# Designing a nanobody against a CBS domain protein from Pseudoxanthomonas

Target: MKVRDVMNPDACVVSLDDTAQQAATLMAENDIASLPVVDEGQLAGVVSDRDIALNVVAEGRSASTSVRDVMTSRAIYCIDDEDVDDVLSRMARLASNRLPVVDHGGKLVGILIRR

Starting nanobody, numbered sequentially along the chain: QVQLVESGGGLVQAGGSLRLSCAASERSLSAGTMGWFRQAPGKEREFVAAIRFNNDSTDYADSVKGRFTISRDNNKNTISLQMNSLKPEDTAVYYCAATRKIRLSDDEDYYSHWGQGTQVTVSS

All structures and changes in binding described here are predictions; none has been measured.

## Trial 1

Does F53Y/K101L/Y110I sacrifice predicted binding strength?

Result: Yes, a great deal. In the starting binder, F53 in CDR2 rests on target G41, while in CDR3, K101 lies against target D10 and C12, and Y110 hydrogen-bonds to D10. The variant cannot be placed reliably, so its contacts are unknown. Replacing both polar neighbours of an aspartate with hydrocarbon side chains may be costly.

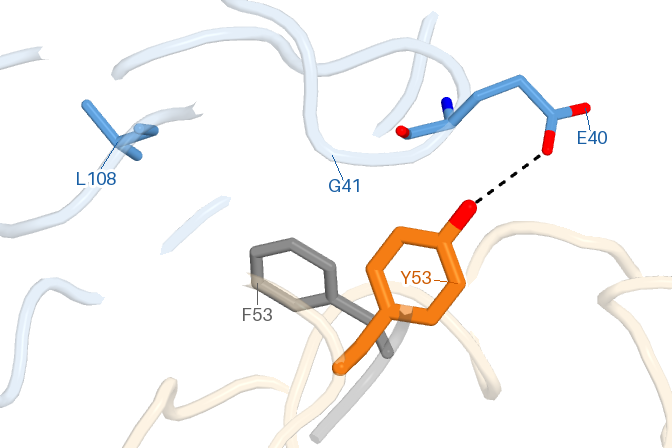
F53Y near target E40, G41 and L108, with the old side chain gray, the new one orange and target residues blue. Each close-up shows one of several predicted models, with close polar atoms joined by dashes; the text counts only contacts that most of the models share.

## Trial 2

How would you describe the predicted impact of F53P/D56T/Y110D on binding?

Result: Negative, most likely. In the binder's CDR2, P53 leaves target G41 and only grazes E40, while T56 brushes target K107. Binder D110 loses the tyrosine's hold on target D10, plausibly because it is shorter and shares that residue's charge. A new salt bridge from binder K101 to D10 does not compensate.

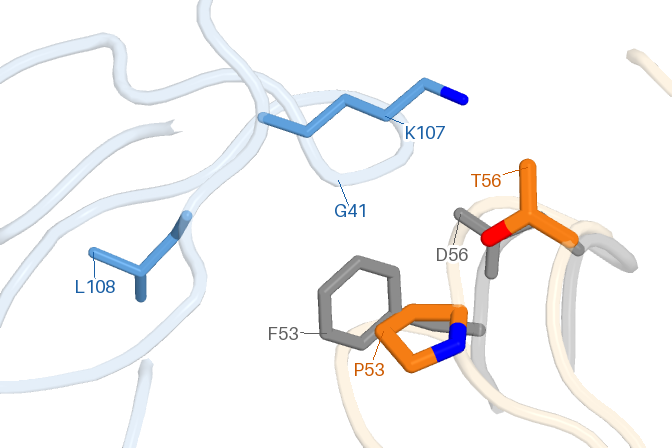
F53P/D56T near target G41, K107 and L108.

## Trial 3

True or false: compared with the best design so far, R27G/R100Q/R103K changes predicted binding very little.

Result: False; it deteriorates. In CDR1, binder G27 gives up salt bridges to target D39 and E40. In CDR3, binder Q100 keeps the backbone pairing with target V13 and the contact with L26, but its salt bridge to D18 becomes a hydrogen bond. Binder K103 still touches target D10. Removing positive charge from this acidic surface is a likely cause.

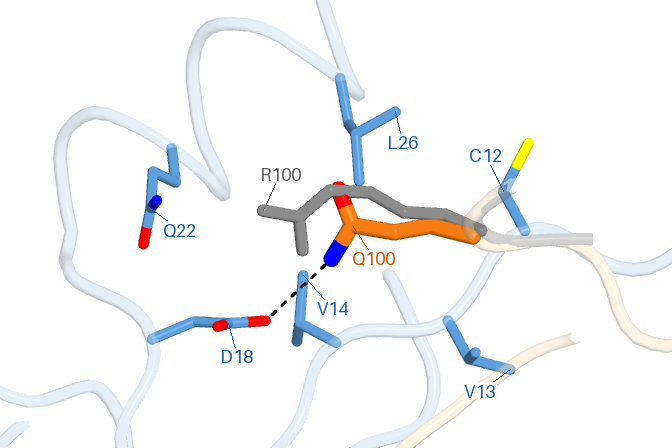
R100Q among target V13, D18, Q22 and L26.

## Trial 4

Can R100E/R103P/Y110W be regarded as beneficial for predicted engagement of the target?

Result: No, it is highly detrimental. No trustworthy pose emerges, which leaves only inference. Binder E100 would face target D18 with a like charge, P103 would constrain the CDR3 backbone, and W110 lacks the tyrosine's hydroxyl for bonding to target D10.

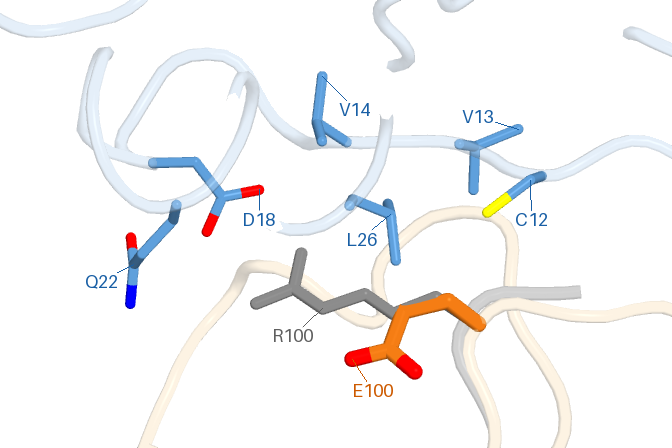
R100E laid onto the earlier design's pose, near target V13, D18 and L26.

## Trial 5

Is R27H/D56E/I102K expected to sacrifice binding strength?

Result: Yes, severely, and the binder's placement becomes uncertain. Binder I102 normally nestles among target A11, V13, L108 and V109, a hydrophobic patch probably ill-suited to a charged lysine. Binder H27 is also a poorer salt-bridge partner than arginine, while position 56 has no lasting contact to lose.

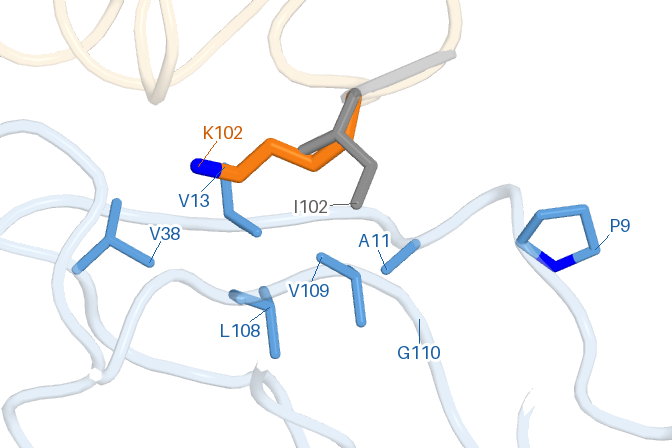
I102K laid onto the earlier design's pose, near target A11, V13, L108 and V109.

## Trial 6

What impact is E26D/R100Y predicted to have on binding?

Result: Negative, most likely. The modelled complex is too uncertain to show new contacts. Binder D26 may be too short to keep the glutamate's hydrogen bond to Q22 on a target helix, and binder Y100 cannot form arginine's salt bridge to target D18.

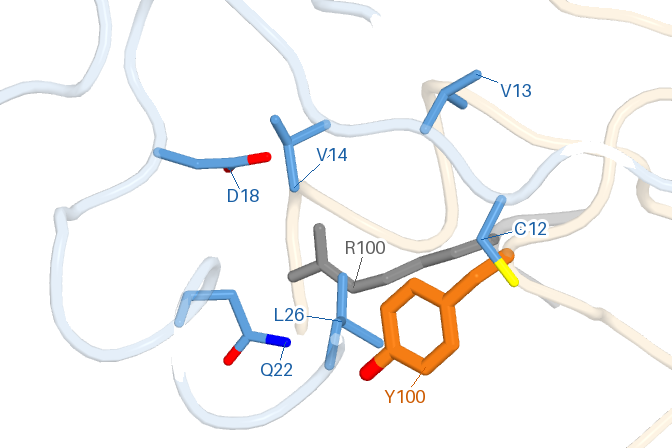
R100Y near target V13, D18, Q22 and L26.

## Trial 7

True or false: compared with the best design so far, F53Y/R100H/K101W changes predicted binding very little.

Result: False; it improves, and all three replacements are carried forward. Binder W101 keeps lysine's contacts with target D10 and C12 and spreads its broad ring over A11, N30 and I32. Binder Y53 reaches target E40 and K107 as well as G41, and the backbone of binder I102 and R103 gains hydrogen bonds to target D10.

These gains apparently outweigh the loss of the salt bridge to target D18, as binder H100 still holds V13 and L26. No single replacement can take the credit. In this model, binder R27 pairs with target D17, and binder E26 lets go of Q22.

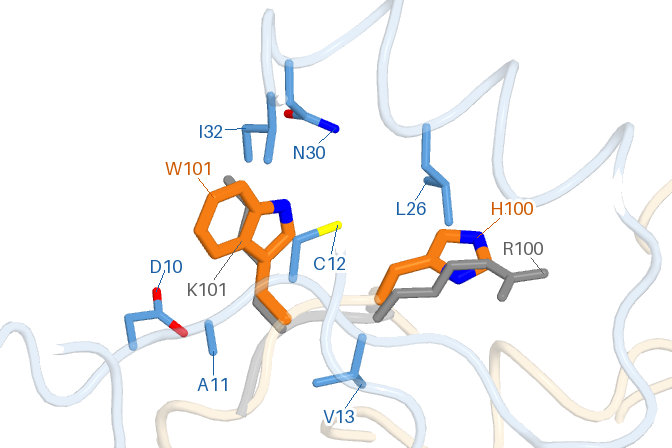
R100H/K101W among target D10, A11, C12, V13, L26, N30 and I32.

## Trial 8

Can E26D/R27Y/Y53V be regarded as beneficial for modelled engagement of the target?

Result: No, it is detrimental. Binder Y27 trades the salt bridge to target D17 for a glancing touch on D18. Binder V53 loses target E40, G41 and K107, presumably for lack of reach. Neither acid at binder position 26 makes a persistent contact here, so the other replacements are likelier causes.

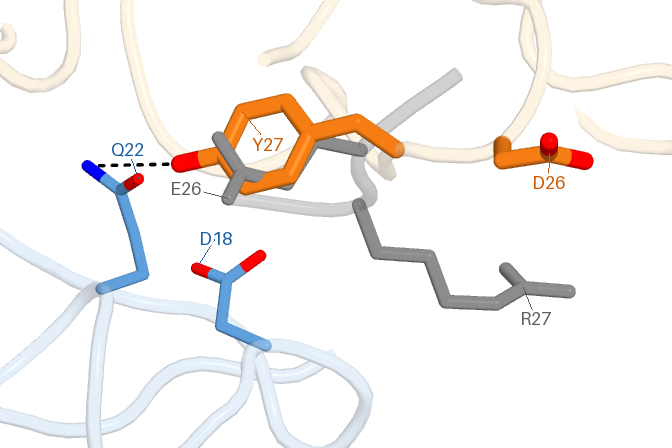
R27Y/E26D near target D18 and Q22, with the old binder laid onto the new pose.

## Trial 9

Does Y53K/Y110E sacrifice predicted binding strength?

Result: Yes, strength is sacrificed. Binder K53 only skims target E40, G41 and K107, suggesting that a flexible chain covers this surface less well than a flat ring. Binder E110 loses contact with target D10, as aspartate did, so extra length does not rescue an acid here.

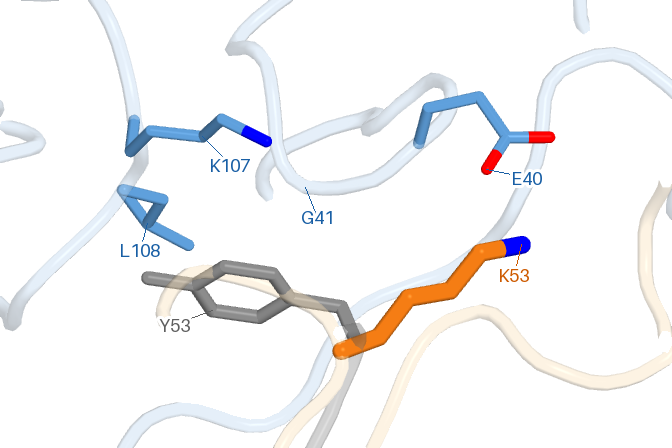
Y53K beside target E40, G41, K107 and L108.

## Trial 10

How would you describe the predicted impact of R27Q/S28L/Y110I on binding?

Result: Strongly negative, most likely. Binder Q27 rests against target D18 but forfeits the salt bridge to D17. Its CDR1 neighbour L28 loses serine's contact with D18, and binder I110 no longer engages target D10. Each replacement removes a polar link to an aspartate, and these losses probably add up.

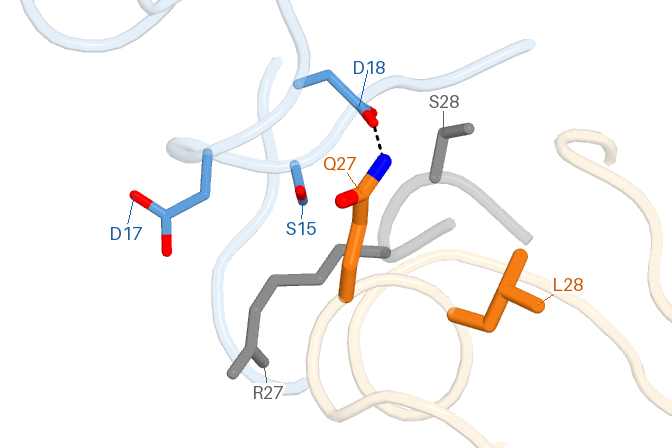
R27Q/S28L near target S15, D17 and D18.

## Trial 11

True or false: compared with the best design so far, S28R/I102L/Y110D changes predicted binding very little.

Result: False; it deteriorates, and the binder shifts on the target. Binder R28 gains salt bridges to target D17 and D39 but approaches the like-charged target R68. Binder L102 keeps its backbone hydrogen bonds yet slips off target V13 and L108, suggesting that branching matters in this patch. Binder D110 again fails to engage target D10.

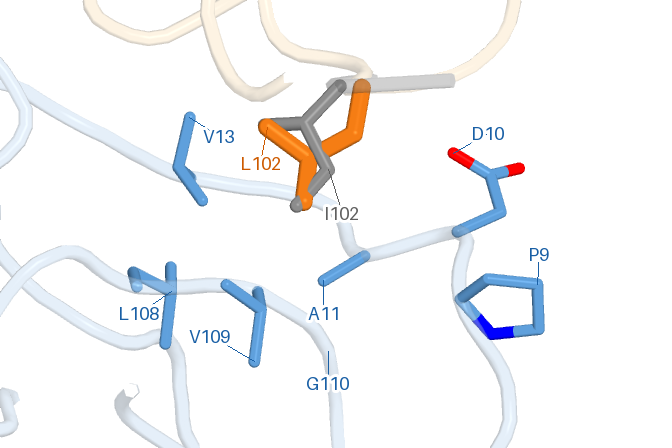
I102L among target D10, A11, V13, L108 and V109.

## Trial 12

Is G32K/W101R expected to benefit engagement of the target?

Result: No, it is detrimental. Binder R101 forms a salt bridge with target D10 but abandons A11, C12, N30 and I32, and binder I102 loses its backbone bond to D10. In CDR1, binder K32 merely brushes target D18. Broad coverage seems worth more than a charge pair at position 101, though K32 may share the blame.

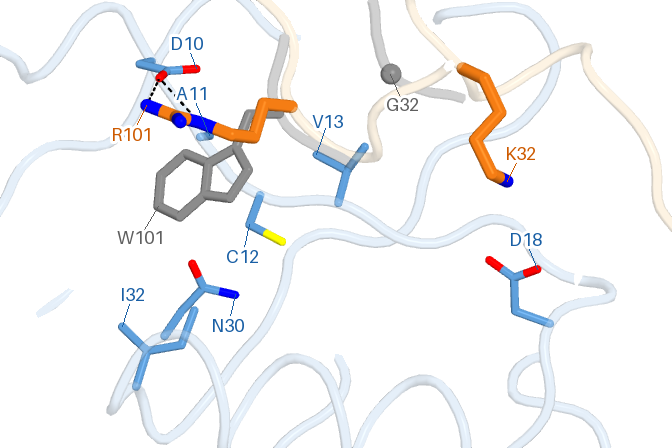
W101R/G32K near target D10, C12, V13, D18, N30 and I32.

## Trial 13

Does E26I/A31T/I102V sacrifice predicted binding strength?

Result: Yes, strength falls. In CDR1, binder I26 only grazes target Q22, and T31 touches target S15 as alanine did. Binder V102 keeps its backbone bonds and its contacts with target D10, A11 and V13, but misses L108. The shorter side chain may underfill the hydrophobic patch.

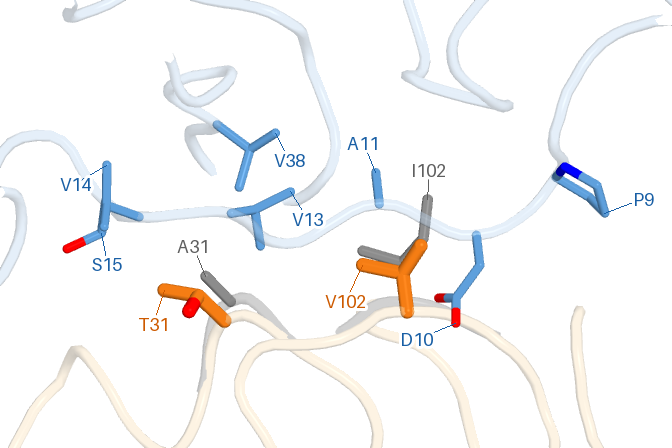
I102V/A31T near target D10, A11, V13 and S15.

## Trial 14

What impact is A31V/I102R predicted to have on binding?

Result: Strongly negative, most likely. No dependable pose is found. As with lysine, binder R102 would bring a charge to the hydrophobic surface of target A11, V13 and L108. Binder V31 adds bulk near target S15, and its share of the loss is unknown.

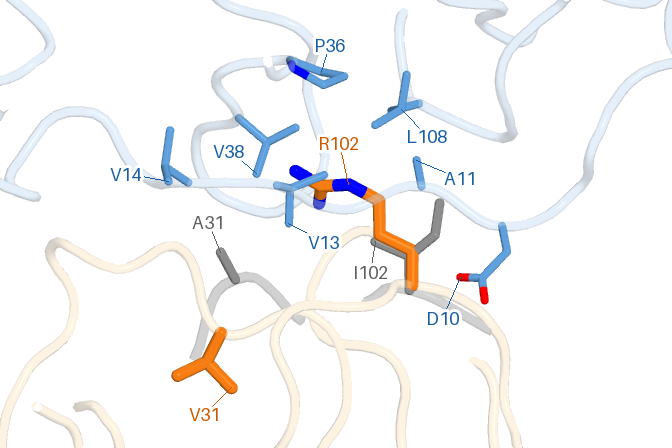
I102R/A31V laid onto the earlier design's pose, near target A11, V13, V14 and L108.

## Trial 15

True or false: compared with the best design so far, S28G/R103K changes predicted binding very little.

Result: True, and neither replacement is adopted here. Binder K103 preserves the contact and backbone hydrogen bond with target D10, and a backbone bond needs no particular side chain. Binder G28 loses its hydrogen bond to target D18. Elsewhere, new contacts with target V14 may offset those lost at K107 and L108.

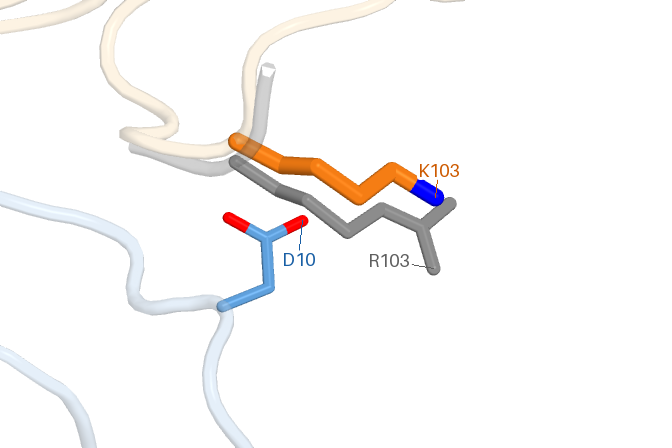
R103K beside target D10.

## Trial 16

Can S28G/H100R be regarded as beneficial for predicted engagement of the target?

Result: Yes, it is beneficial, and both replacements are kept. Binder R100 restores the salt bridge to target D18 while holding V13 and L26. Binder G28 sits lightly by target S15 and D18, and binder I102 regains target V109. Since S28G also appears in the neutral trial 15, arginine is the likelier source of the gain, although it is not tested alone.

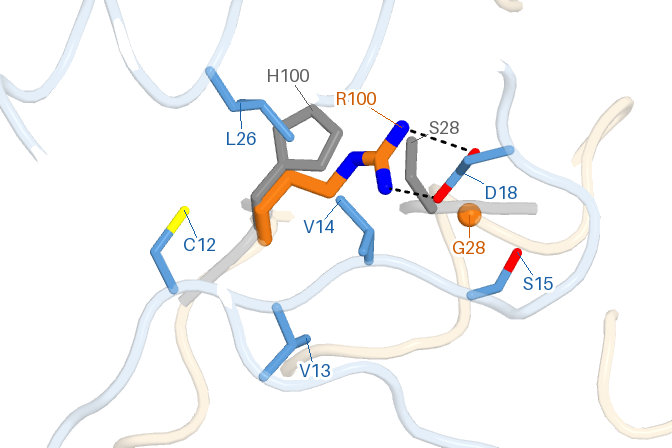
H100R/S28G near target V13, S15, D18 and L26.

## Trial 17

Is G28S/Y110F expected to sacrifice binding strength?

Result: Yes, heavily. Binder S28 hydrogen-bonds to target D18, but binder F110 loses the hydrogen bond to target D10 and makes only faint contact with it. Binder Y53 also leaves target K107. Serine at 28 is tolerated in earlier designs, so suspicion falls on the missing tyrosine hydroxyl.

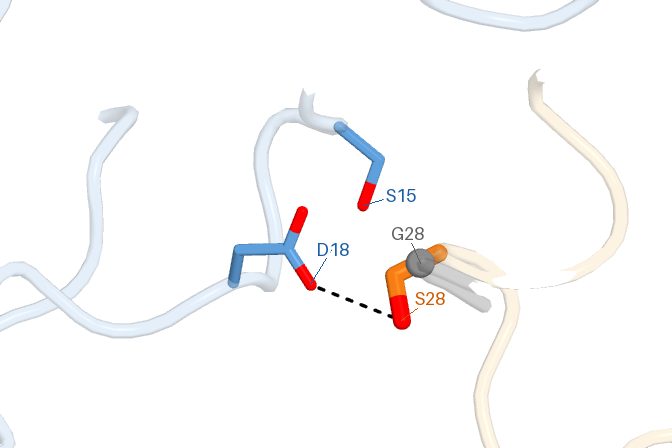
G28S beside target S15 and D18.

## Trial 18

How would you describe the predicted impact of A31Y/R100S/I102L on binding?

Result: Strongly negative, most likely, and the pose moves. Binder S100 keeps the backbone pairing with target V13 but loses the salt bridge to D18. Binder L102 retains target A11 and L108 while losing V13 and V109. Binder Y31 makes no lasting contact, perhaps being too large for alanine's place beside target V13, V14, S15 and V38.

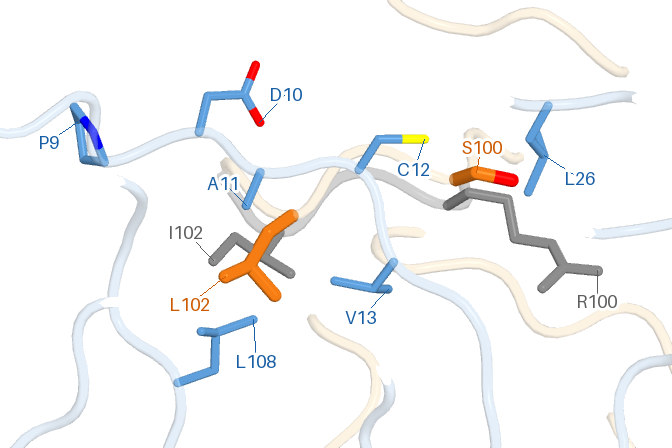
I102L/R100S among target A11, V13, L26 and L108.

## Trial 19

True or false: compared with the best design so far, E26Q/R27G/G28N changes predicted binding very little.

Result: False; it deteriorates. Binder Q26 removes a like charge near target D18 but loses the hydrogen bond to Q22, which glutamate makes again in the best design so far. Binder G27 gives up target S15 and the salt bridge to D17. A neutral hydrogen bond from binder N28 to D17 appears to be an inadequate substitute.

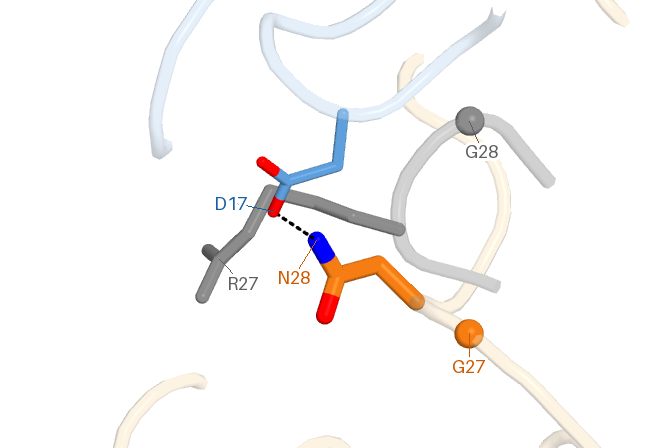
G28N/R27G near target D17, with the old binder laid onto the new pose.

## The best design and what the target favors

The best design comes from trial 16 and differs from the start by S28G/F53Y/K101W. Its interface is modelled with confidence, and it is predicted to bind far better than the starting nanobody.

Final sequence: QVQLVESGGGLVQAGGSLRLSCAASERGLSAGTMGWFRQAPGKEREFVAAIRYNNDSTDYADSVKGRFTISRDNNKNTISLQMNSLKPEDTAVYYCAATRWIRLSDDEDYYSHWGQGTQVTVSS

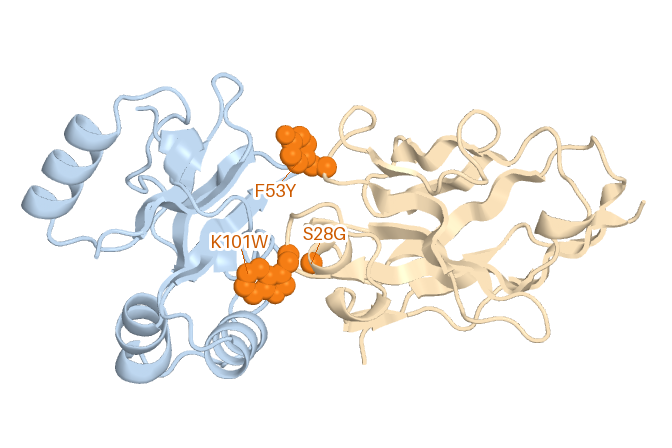
The final complex, with the target pale blue, the binder pale orange and side chains that differ from the start as orange spheres.

Because every trial combines replacements, preferences at single positions are inferences. The predictions favor a CDR3 whose backbone hydrogen-bonds to the target loop at D10, A11 and V13. Along it, binder position 100 does best with arginine, which reaches target D18, although histidine is tolerated. Position 101 favors a broad tryptophan ring extending to target N30 and I32, and 102 favors isoleucine against target A11, V13, L108 and V109. Position 103 appears to accept arginine or lysine beside target D10, and 110 favors tyrosine, probably for its hydroxyl.

Outside CDR3, the predictions favor an aromatic ring at binder position 53, over target G41 and K107, and arginine at 27 for the acidic surface around target D17. Small residues suit binder positions 28 and 31, and glutamate at 26 can bond to target Q22.

The predictions argue against acids at binder positions 100 and 110, losing the tyrosine at 110 or the arginine at 27, and charge or altered shape at 102. They also discourage trading the rings at 53 and 101 for small or charged side chains, even when a salt bridge is gained.